# Minibinder variants against SsrA-binding protein

The target is SsrA-binding protein from Actinomycetota.

Target sequence: MSDTNDRTVATNRRARHAFDLLDTWEAGLVLRGSEVKSLRDAKVQIAEAFGREEDGELWMVGLHISPYSMSGEGMGHDPDRPKKLLLHRAEIRRIVERMNLEGLTLVPLRLYFQGGNAKVEVALARGRKLHDKRQAITQREADREARRAMSRHRRR

Starting binder sequence: QSQSDWKEYRRQLKEFQKQFEEIYDLIEEAQTLKELEKYEEQKKQLSEDMQAFFRYFMKRFDKEERR

Folding the sequences together gives this model.
């Protein structure tokens, strides 16, 4: 079936709980050899990572990949190095446009290997508490207005 | 030199992450639409500051790699 290990390396449980998740994409990651080795040992933390745009490219920021074996200073990686996302140019434009216009953030949901390549599933996300809070307050204000209208009617 | 830039990058990244957590806490405590609008504006400003921070360091890291 596969020439290499296909498997999930990390799942972002926090993102699925903390956000309303909108559209998703599968993206590649531009990684150094030492980073790939650390990922195969599942030495990664994705819960606090998020996407940012720079110069027409998307980057995963705060994606922590632990150093591999510390086998040489010049051959290692900074664990918190921004990692470039590989997406079609049109996809990048759409994601960035929605982030800017709708105030959305880009979050990783799952990091996995497919056909020997590291992939990340990313989603546009809105804070769940903010969305729920706005709806609750809006409903409360609508209910208050309905009660005022009933009070005015009763005073006739 | 390069390691100094990475150290400062990580320090500021952690500070931004902390400030985002704080603004989400304020949103959770908000009771009115006016409060939510205020905190949404603060979150927007924080996001713009984060973007400027990211742009600044990306230029430094990119410039270093080109040498």
């Amino acid at each position: 079936m596969s020439d290499t290990n296909d498997r999930t390396v990390a799942t972002n449980r926090r993102a699925r709980h903390a956000f309303d998740l909108l559209d998703t994409w599968e993206a590649g990651l531009v990684l150094r050899g030492s980073e790939v080795k650390s990922l195969r040992d599942a030495k990664v933390q994705i819960a606090e990572a998020f996407g940012r745009e720079e110069d027409g490219e998307l980057w995963m920021v705060g994606l922590h990949i632990s150093p591999y074996s510390m086998s040489g200073e010049g051959m290692g990686h900074d664990p918190d190095r921004p990692k470039k996302l590989l997406l079609h140019r049109a996809e990048i434009r759409r994601i960035v446009e929605r982030m800017n216009l709708e105030g959305l953030t880009l979050v990783p949901l799952r990091l996995y290997f497919q056909g020997g390549n590291a992939k990340v599933e990313v989603a546009l996300a809105r804070g769940r508490k903010l969305h729920d809070k706005r709806q609750a307050i809006t409903q409360r204000e609508a209910d208050r207005e309905a009660r005022r209208a009933m009070s005015r009617h009763r005073r006739r | 030199q390069s390691q100094s830039d990475w150290k400062e990058y990580r320090r500021q990244l952690k500070e931004f992450q902390k400030q985002f957590e704080e603004i989400y806490d304020l949103i959770e405590e908000a009771q009115t639409l006016k409060e939510l609008e205020k905190y949404e504006e603060q979150k927007k400003q924080l996001s713009e500051d984060m973007q400027a921070f990211f742009r600044y360091f990306m230029k430094r890291f990119d410039k270093e790699e080109r040498r």

All structures are predictions, and every effect on binding is inferred from those models rather than measured.

## Variant 1

Q31E, E37D, S47N and M50H together are predicted to boost binding. In the binder's second helix, Asp37 forms a salt bridge to target Arg134 that Glu37 lacked. His50 retains methionine's packing against target Phe50 and Arg52, adding contact with Val61 and a hydrogen bond to Arg52. Asn47 hydrogen-bonds to that arginine as serine did, while the binder's loop residue 31 loses its backbone hydrogen bond to target Arg140. The new polar contacts plausibly outweigh this loss, and all four mutations are carried forward.

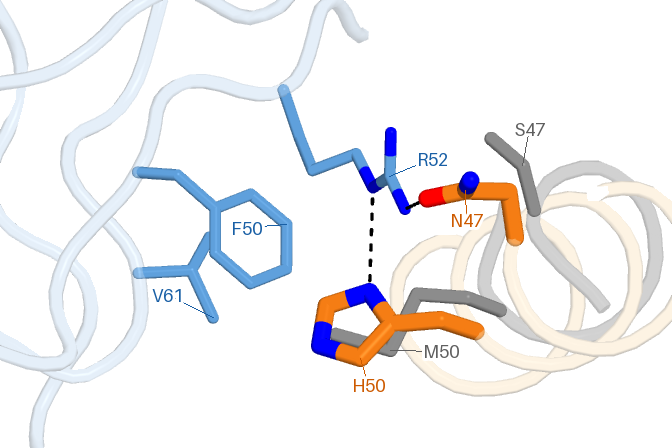
M50H and S47N beside target Phe50, Arg52 and Val61, with old side chains gray, new ones orange and target residues blue. Throughout, dashed lines are the polar contacts of just the one model drawn; some don't hold up in repeat predictions, and the text doesn't count them.

## Variant 2

F20I, E28Q, A30E and T32V are predicted to be very harmful and are discarded. No reliable binding geometry emerges, so only the earlier contacts offer clues. Binder Phe20 lay against target Phe50, and binder Glu28 formed a salt bridge with target Lys129, which neutral glutamine cannot reproduce. The two loop mutations could also contribute.

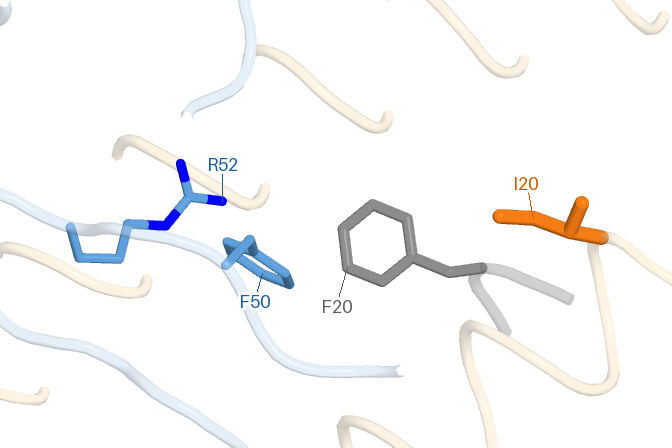
F20I, laid onto the earlier design's pose, with target Phe50 and Arg52.

## Variant 3

The pair Y24E and D49G is predicted to be helpful and joins the best design so far. In the binder's first helix, Tyr24 had no lasting target contact, whereas Glu24 grazes target Lys129, a favorable charge pairing. Binder position 49 stays off the interface. Elsewhere, binder Leu13 and Phe16 settle against target Phe50 while a few other contacts lapse, so the benefit may be partly indirect.

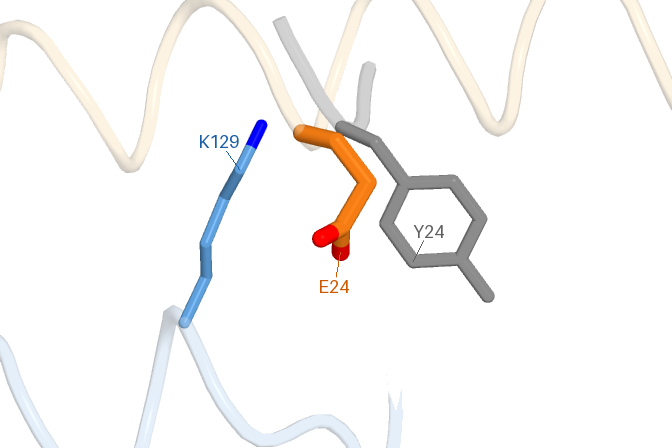
Y24E beside target Lys129.

## Variant 4

Combining W6E, I27Y, N47Y and M58I is predicted to diminish binding sharply. The complex cannot be modelled with confidence, and none is kept. All four binder positions had touched the target: Trp6 at Asp78, Arg81 and Pro82; Ile27 at Lys129 and Leu130; Asn47 at Arg52; and Met58 at Glu54, Trp59 and Pro82. An acid near target Asp78 or crowding by the tyrosines could be responsible.

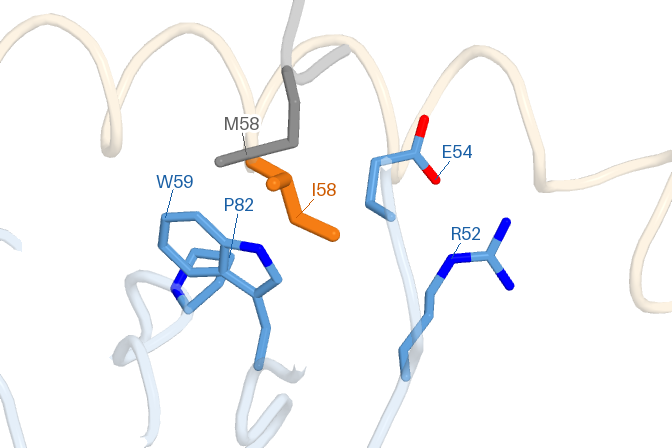
M58I with target Arg52, Glu54, Trp59 and Pro82.

## Variant 5

With W6M, Q17K, F20Y and D62K, predicted binding improves, and this becomes the best design so far. Binder Asp62 had no stable partner, but Lys62 forms salt bridges with target Glu54 and Glu57 and rests against Trp59. Matching this acidic patch is a plausible source of the gain, though it is not tested alone. Binder Met6 keeps tryptophan's contacts with target Asp78 and Arg81 but not Pro82. Binder Lys17 gives up a hydrogen bond to the backbone of target Glu48, and binder Tyr20, like phenylalanine, only brushes the target.

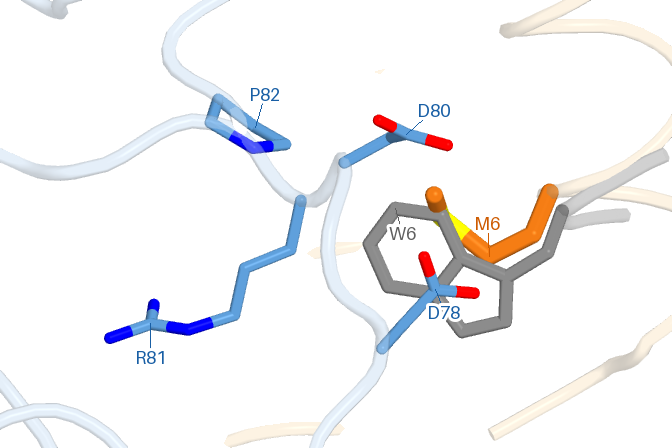
W6M with target Asp78, Asp80, Arg81 and Pro82.

## Variant 6

Y20W, Q51P, F54V and K59R bring a large predicted loss of binding and are dropped. Binder Phe54 had spread across target Arg52, Glu53, Glu54, Trp59, Val61 and Pro82, whereas the smaller valine holds none of them. Binder Pro51 loses glutamine's hydrogen bond to the target Glu53 backbone and may distort the second helix. Binder Trp20 makes no sustained contact. New salt bridges from binder Arg59 to target Glu54 and Asp55 apparently cannot compensate.

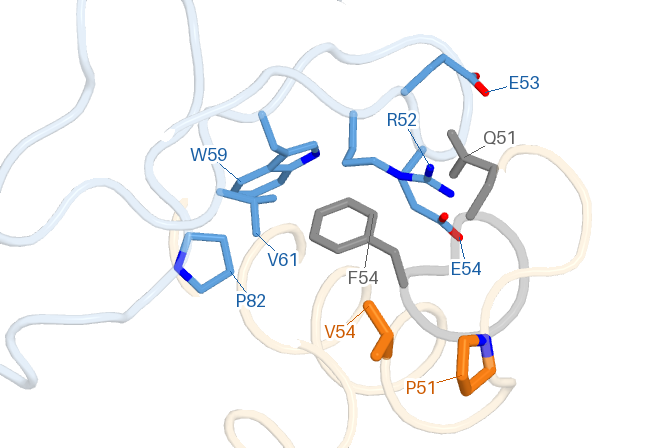
F54V and Q51P with target Arg52, Glu53, Glu54, Trp59, Val61 and Pro82.

## Variant 7

Q19R and A52E are predicted to be harmless but no help, and are not kept. Neither binder position engages the target before or after, so the new charges have no partner there.

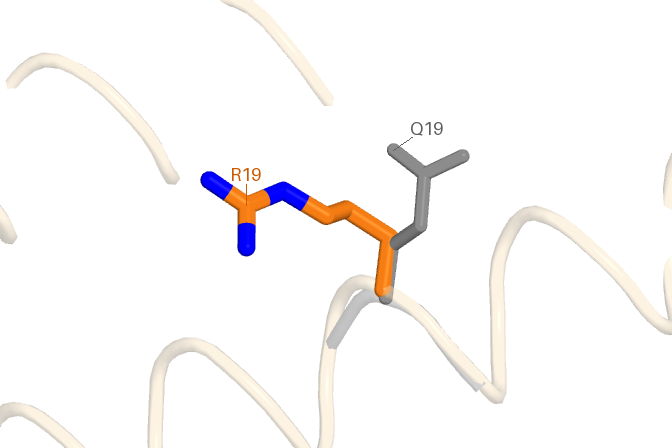
Q19R, with no target residue near enough to draw.

## Variant 8

D5L and R67Q leave predicted binding about the same and are set aside. These positions, at opposite ends of the binder, lack steady target contact with either the old or the new side chains.

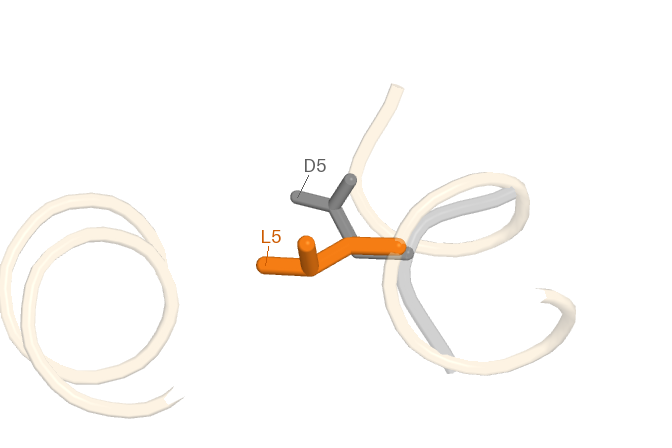
D5L, with no target residue within drawing range.

## Variant 9

The predicted effect of Y9F, T32S, F61M and K62R is neutral, so the best design so far stands. Binder Phe9 keeps tyrosine's contact with target Pro82 and adds Val61, while binder Ser32 skims target Ile137 as threonine did. Binder Met61 loses phenylalanine's packing against target Trp59, Arg81 and Pro82. Binder Arg62 still pairs with target Glu54 but leaves Glu57 and Trp59. The lost contacts may be dispensable or offset by the new one.

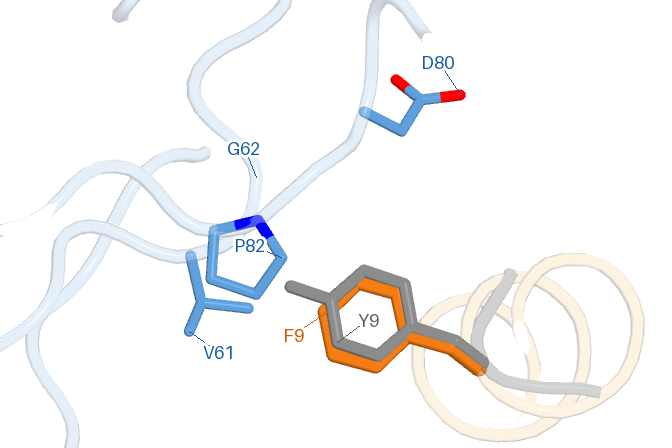
Y9F with target Val61, Gly62, Asp80 and Pro82.

## Variant 10

L36V with F54L is predicted to be strongly harmful, and neither is retained. Binder Leu36 nestled among target Leu130, Lys133, Arg134 and Ile137, which the shorter valine scarcely reaches. Binder Leu54 contacts target Phe50 and Arg52 but abandons the rest of phenylalanine's site, including Trp59 and Pro82. Both replacements are hydrophobic, which suggests that size and shape matter at one or both positions.

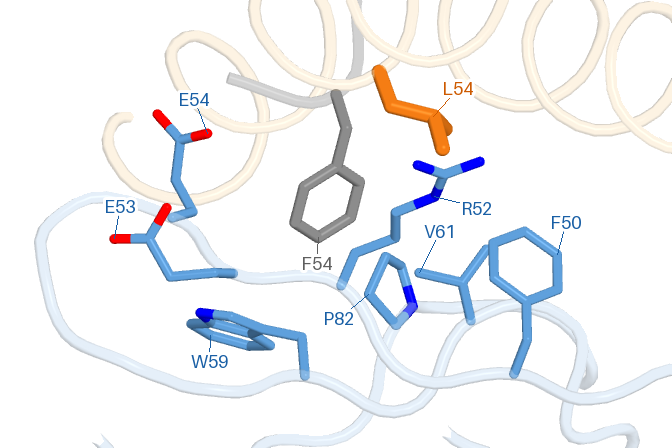
F54L with target Phe50, Arg52, Glu53, Glu54, Trp59, Val61 and Pro82.

## Variant 11

K18R and E64A make little difference to predicted binding and are not adopted. Both binder positions remain off the interface, and contacts elsewhere shift only a little.

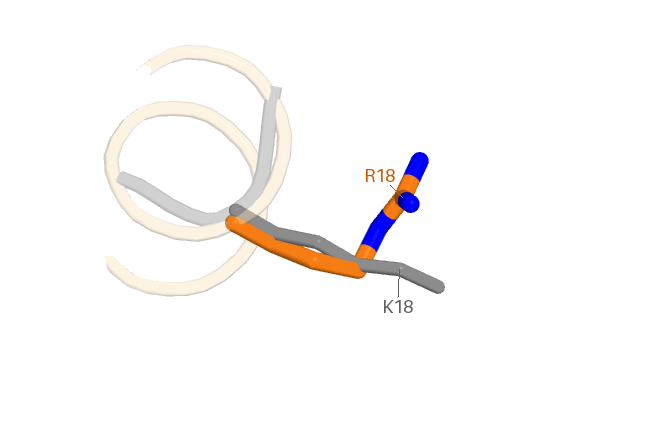
K18R, with no target residue close enough to show.

## Variant 12

Binding is predicted to diminish greatly with I27Q, A30L, F54H and E65L, which are discarded. The model finds no dependable placement for the binder. Polar side chains replace binder Ile27, which lay against target Lys129, Leu130 and Lys133, and binder Phe54, so lost hydrophobic packing is a likely factor. Leucine also cannot replace the salt bridge from binder Glu65 to target Arg32. Binder Ala30 had bonded to target Lys133 through its backbone, leaving that mutation's role unclear.

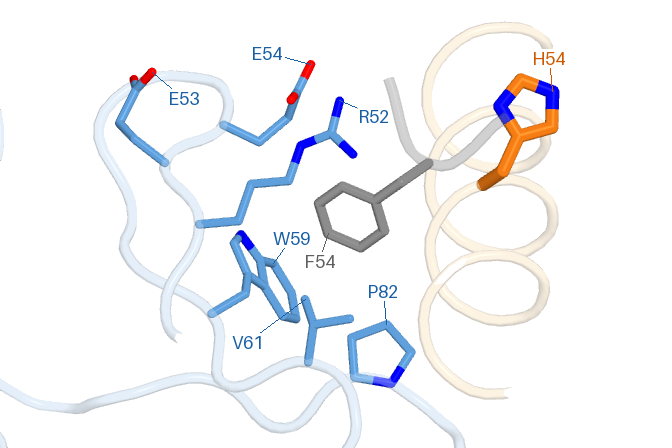
F54H with target Arg52, Glu53, Glu54, Trp59, Val61 and Pro82.

## Variant 13

L33K and K43L are predicted to be roughly neutral and are left out. Binder Leu33 packed against target Arg134 and Ile137, while lysine only grazes these and Glu141, suggesting that close packing here is not essential. Binder position 43 has no persistent target contact either way.

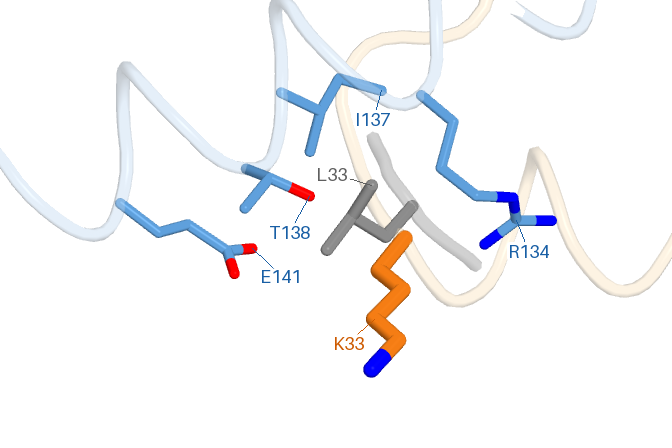
L33K with target Arg134, Ile137, Thr138 and Glu141.

## Variant 14

Q3E and Q12A are predicted to be harmless, without any gain, and are not carried forward. Both lie in the binder's first helix, and neither engages the target before or after mutation.

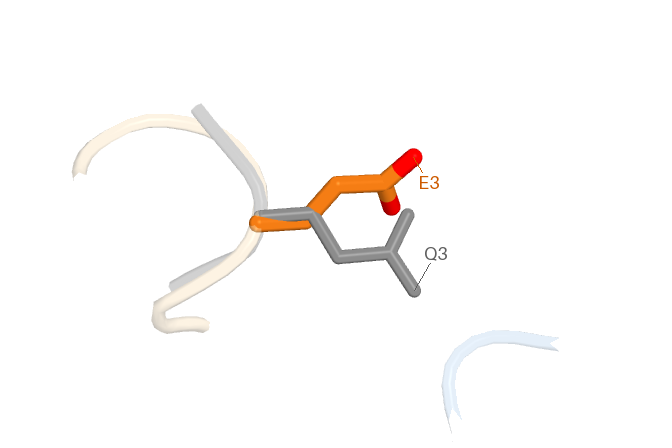
Q3E, with no target residue nearby to draw.

## Variant 15

M6W, K17Q, E24Y and K62D, all returns to starting residues, are predicted to be very harmful and are rejected. Binder Trp6 regains target Pro82, and binder Gln17 packs against target Glu48. However, binder Tyr24 loses glutamate's contact with target Lys129, and binder Asp62 loses lysine's contacts with target Glu54, Glu57 and Trp59. This fits the inference from variants 3 and 5 that complementary charges help, without isolating either position.

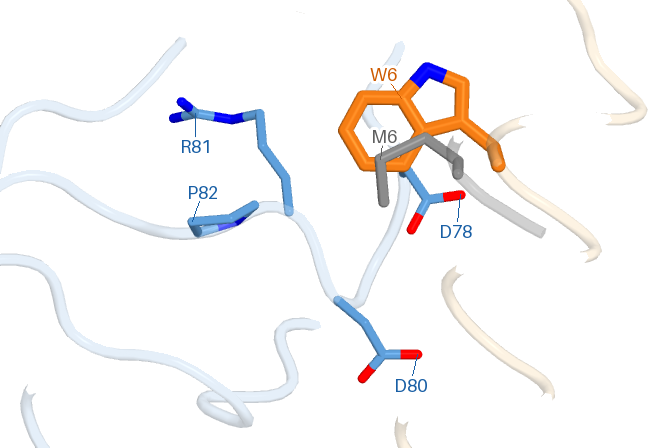
M6W with target Asp78, Asp80, Arg81 and Pro82.

## Variant 16

For Y20R, A30M, E40Q and M58F, predicted binding falls steeply, and the best design so far is unchanged. Binder Gln40 still touches target Leu130 but trades glutamate's salt bridge to Arg134 for a hydrogen bond. Binder Phe58 keeps methionine's contacts with target Glu54 and Trp59 but loses Pro82, perhaps because the rigid ring fits less well. Binder Arg20 remains marginal, and Met30 preserves the backbone bond to target Lys133. These modest changes only partly explain so large a drop.

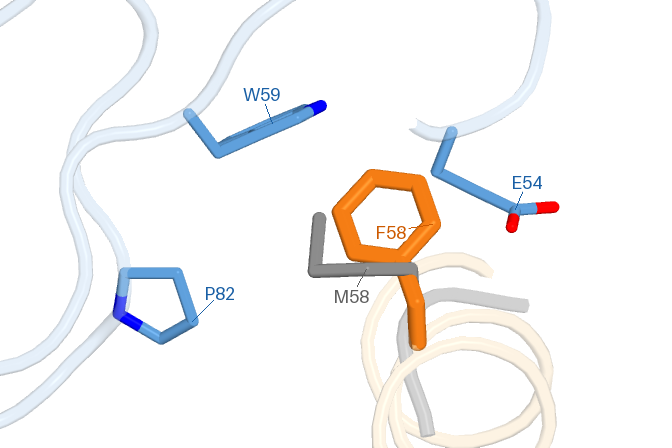
M58F with target Glu54, Trp59 and Pro82.

## The final design and the target's preferences

The best design overall is variant 5, which carries Q31E, E37D, S47N, M50H, Y24E, D49G, W6M, Q17K, F20Y and D62K. It has a confidently modelled interface and is predicted to bind far better than the starting design.

Final binder sequence: QSQSDMKEYRRQLKEFKKQYEEIEDLIEEAETLKELDKYEEQKKQLNEGHQAFFRYFMKRFKKEERR

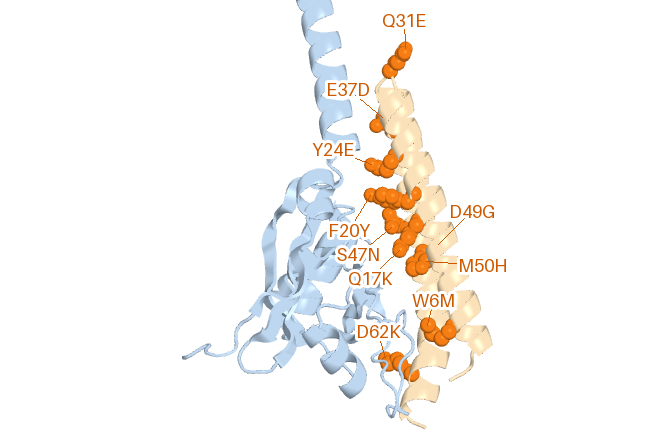
The final complex, with the target pale blue, the binder pale orange and side chains that differ from the start as orange spheres.

The predictions favor a binder that covers two target surfaces, although mutations always came in groups and individual roles are inferred. On the target's strands and adjoining loops, they favor a large hydrophobic ring at binder position 54 and flexible methionine at 58, both against target Trp59 and Pro82. Binder Leu13 and Phe16 cover target Phe50, while binder Asn47, His50 and Gln51 supply hydrogen bonds to target Arg52 and the Glu53 backbone. A positive side chain at binder position 62 suits target Glu54 and Glu57.

On the target's helical surface, from Lys129 to Ile137, the predictions favor aliphatic packing by binder Ile27 and Leu36. Acids flank this packing, at binder positions 37 and 40 for target Arg134 and at 24 near target Lys129.

The changes to avoid are those seen in variants with large predicted losses: shrinking binder Phe54 or Leu36, making Phe54 or Ile27 polar, replacing Met58 with branched or aromatic residues, placing proline at 51, and removing the complementary charges. Mutations away from the interface are mostly predicted to be harmless but offer little gain.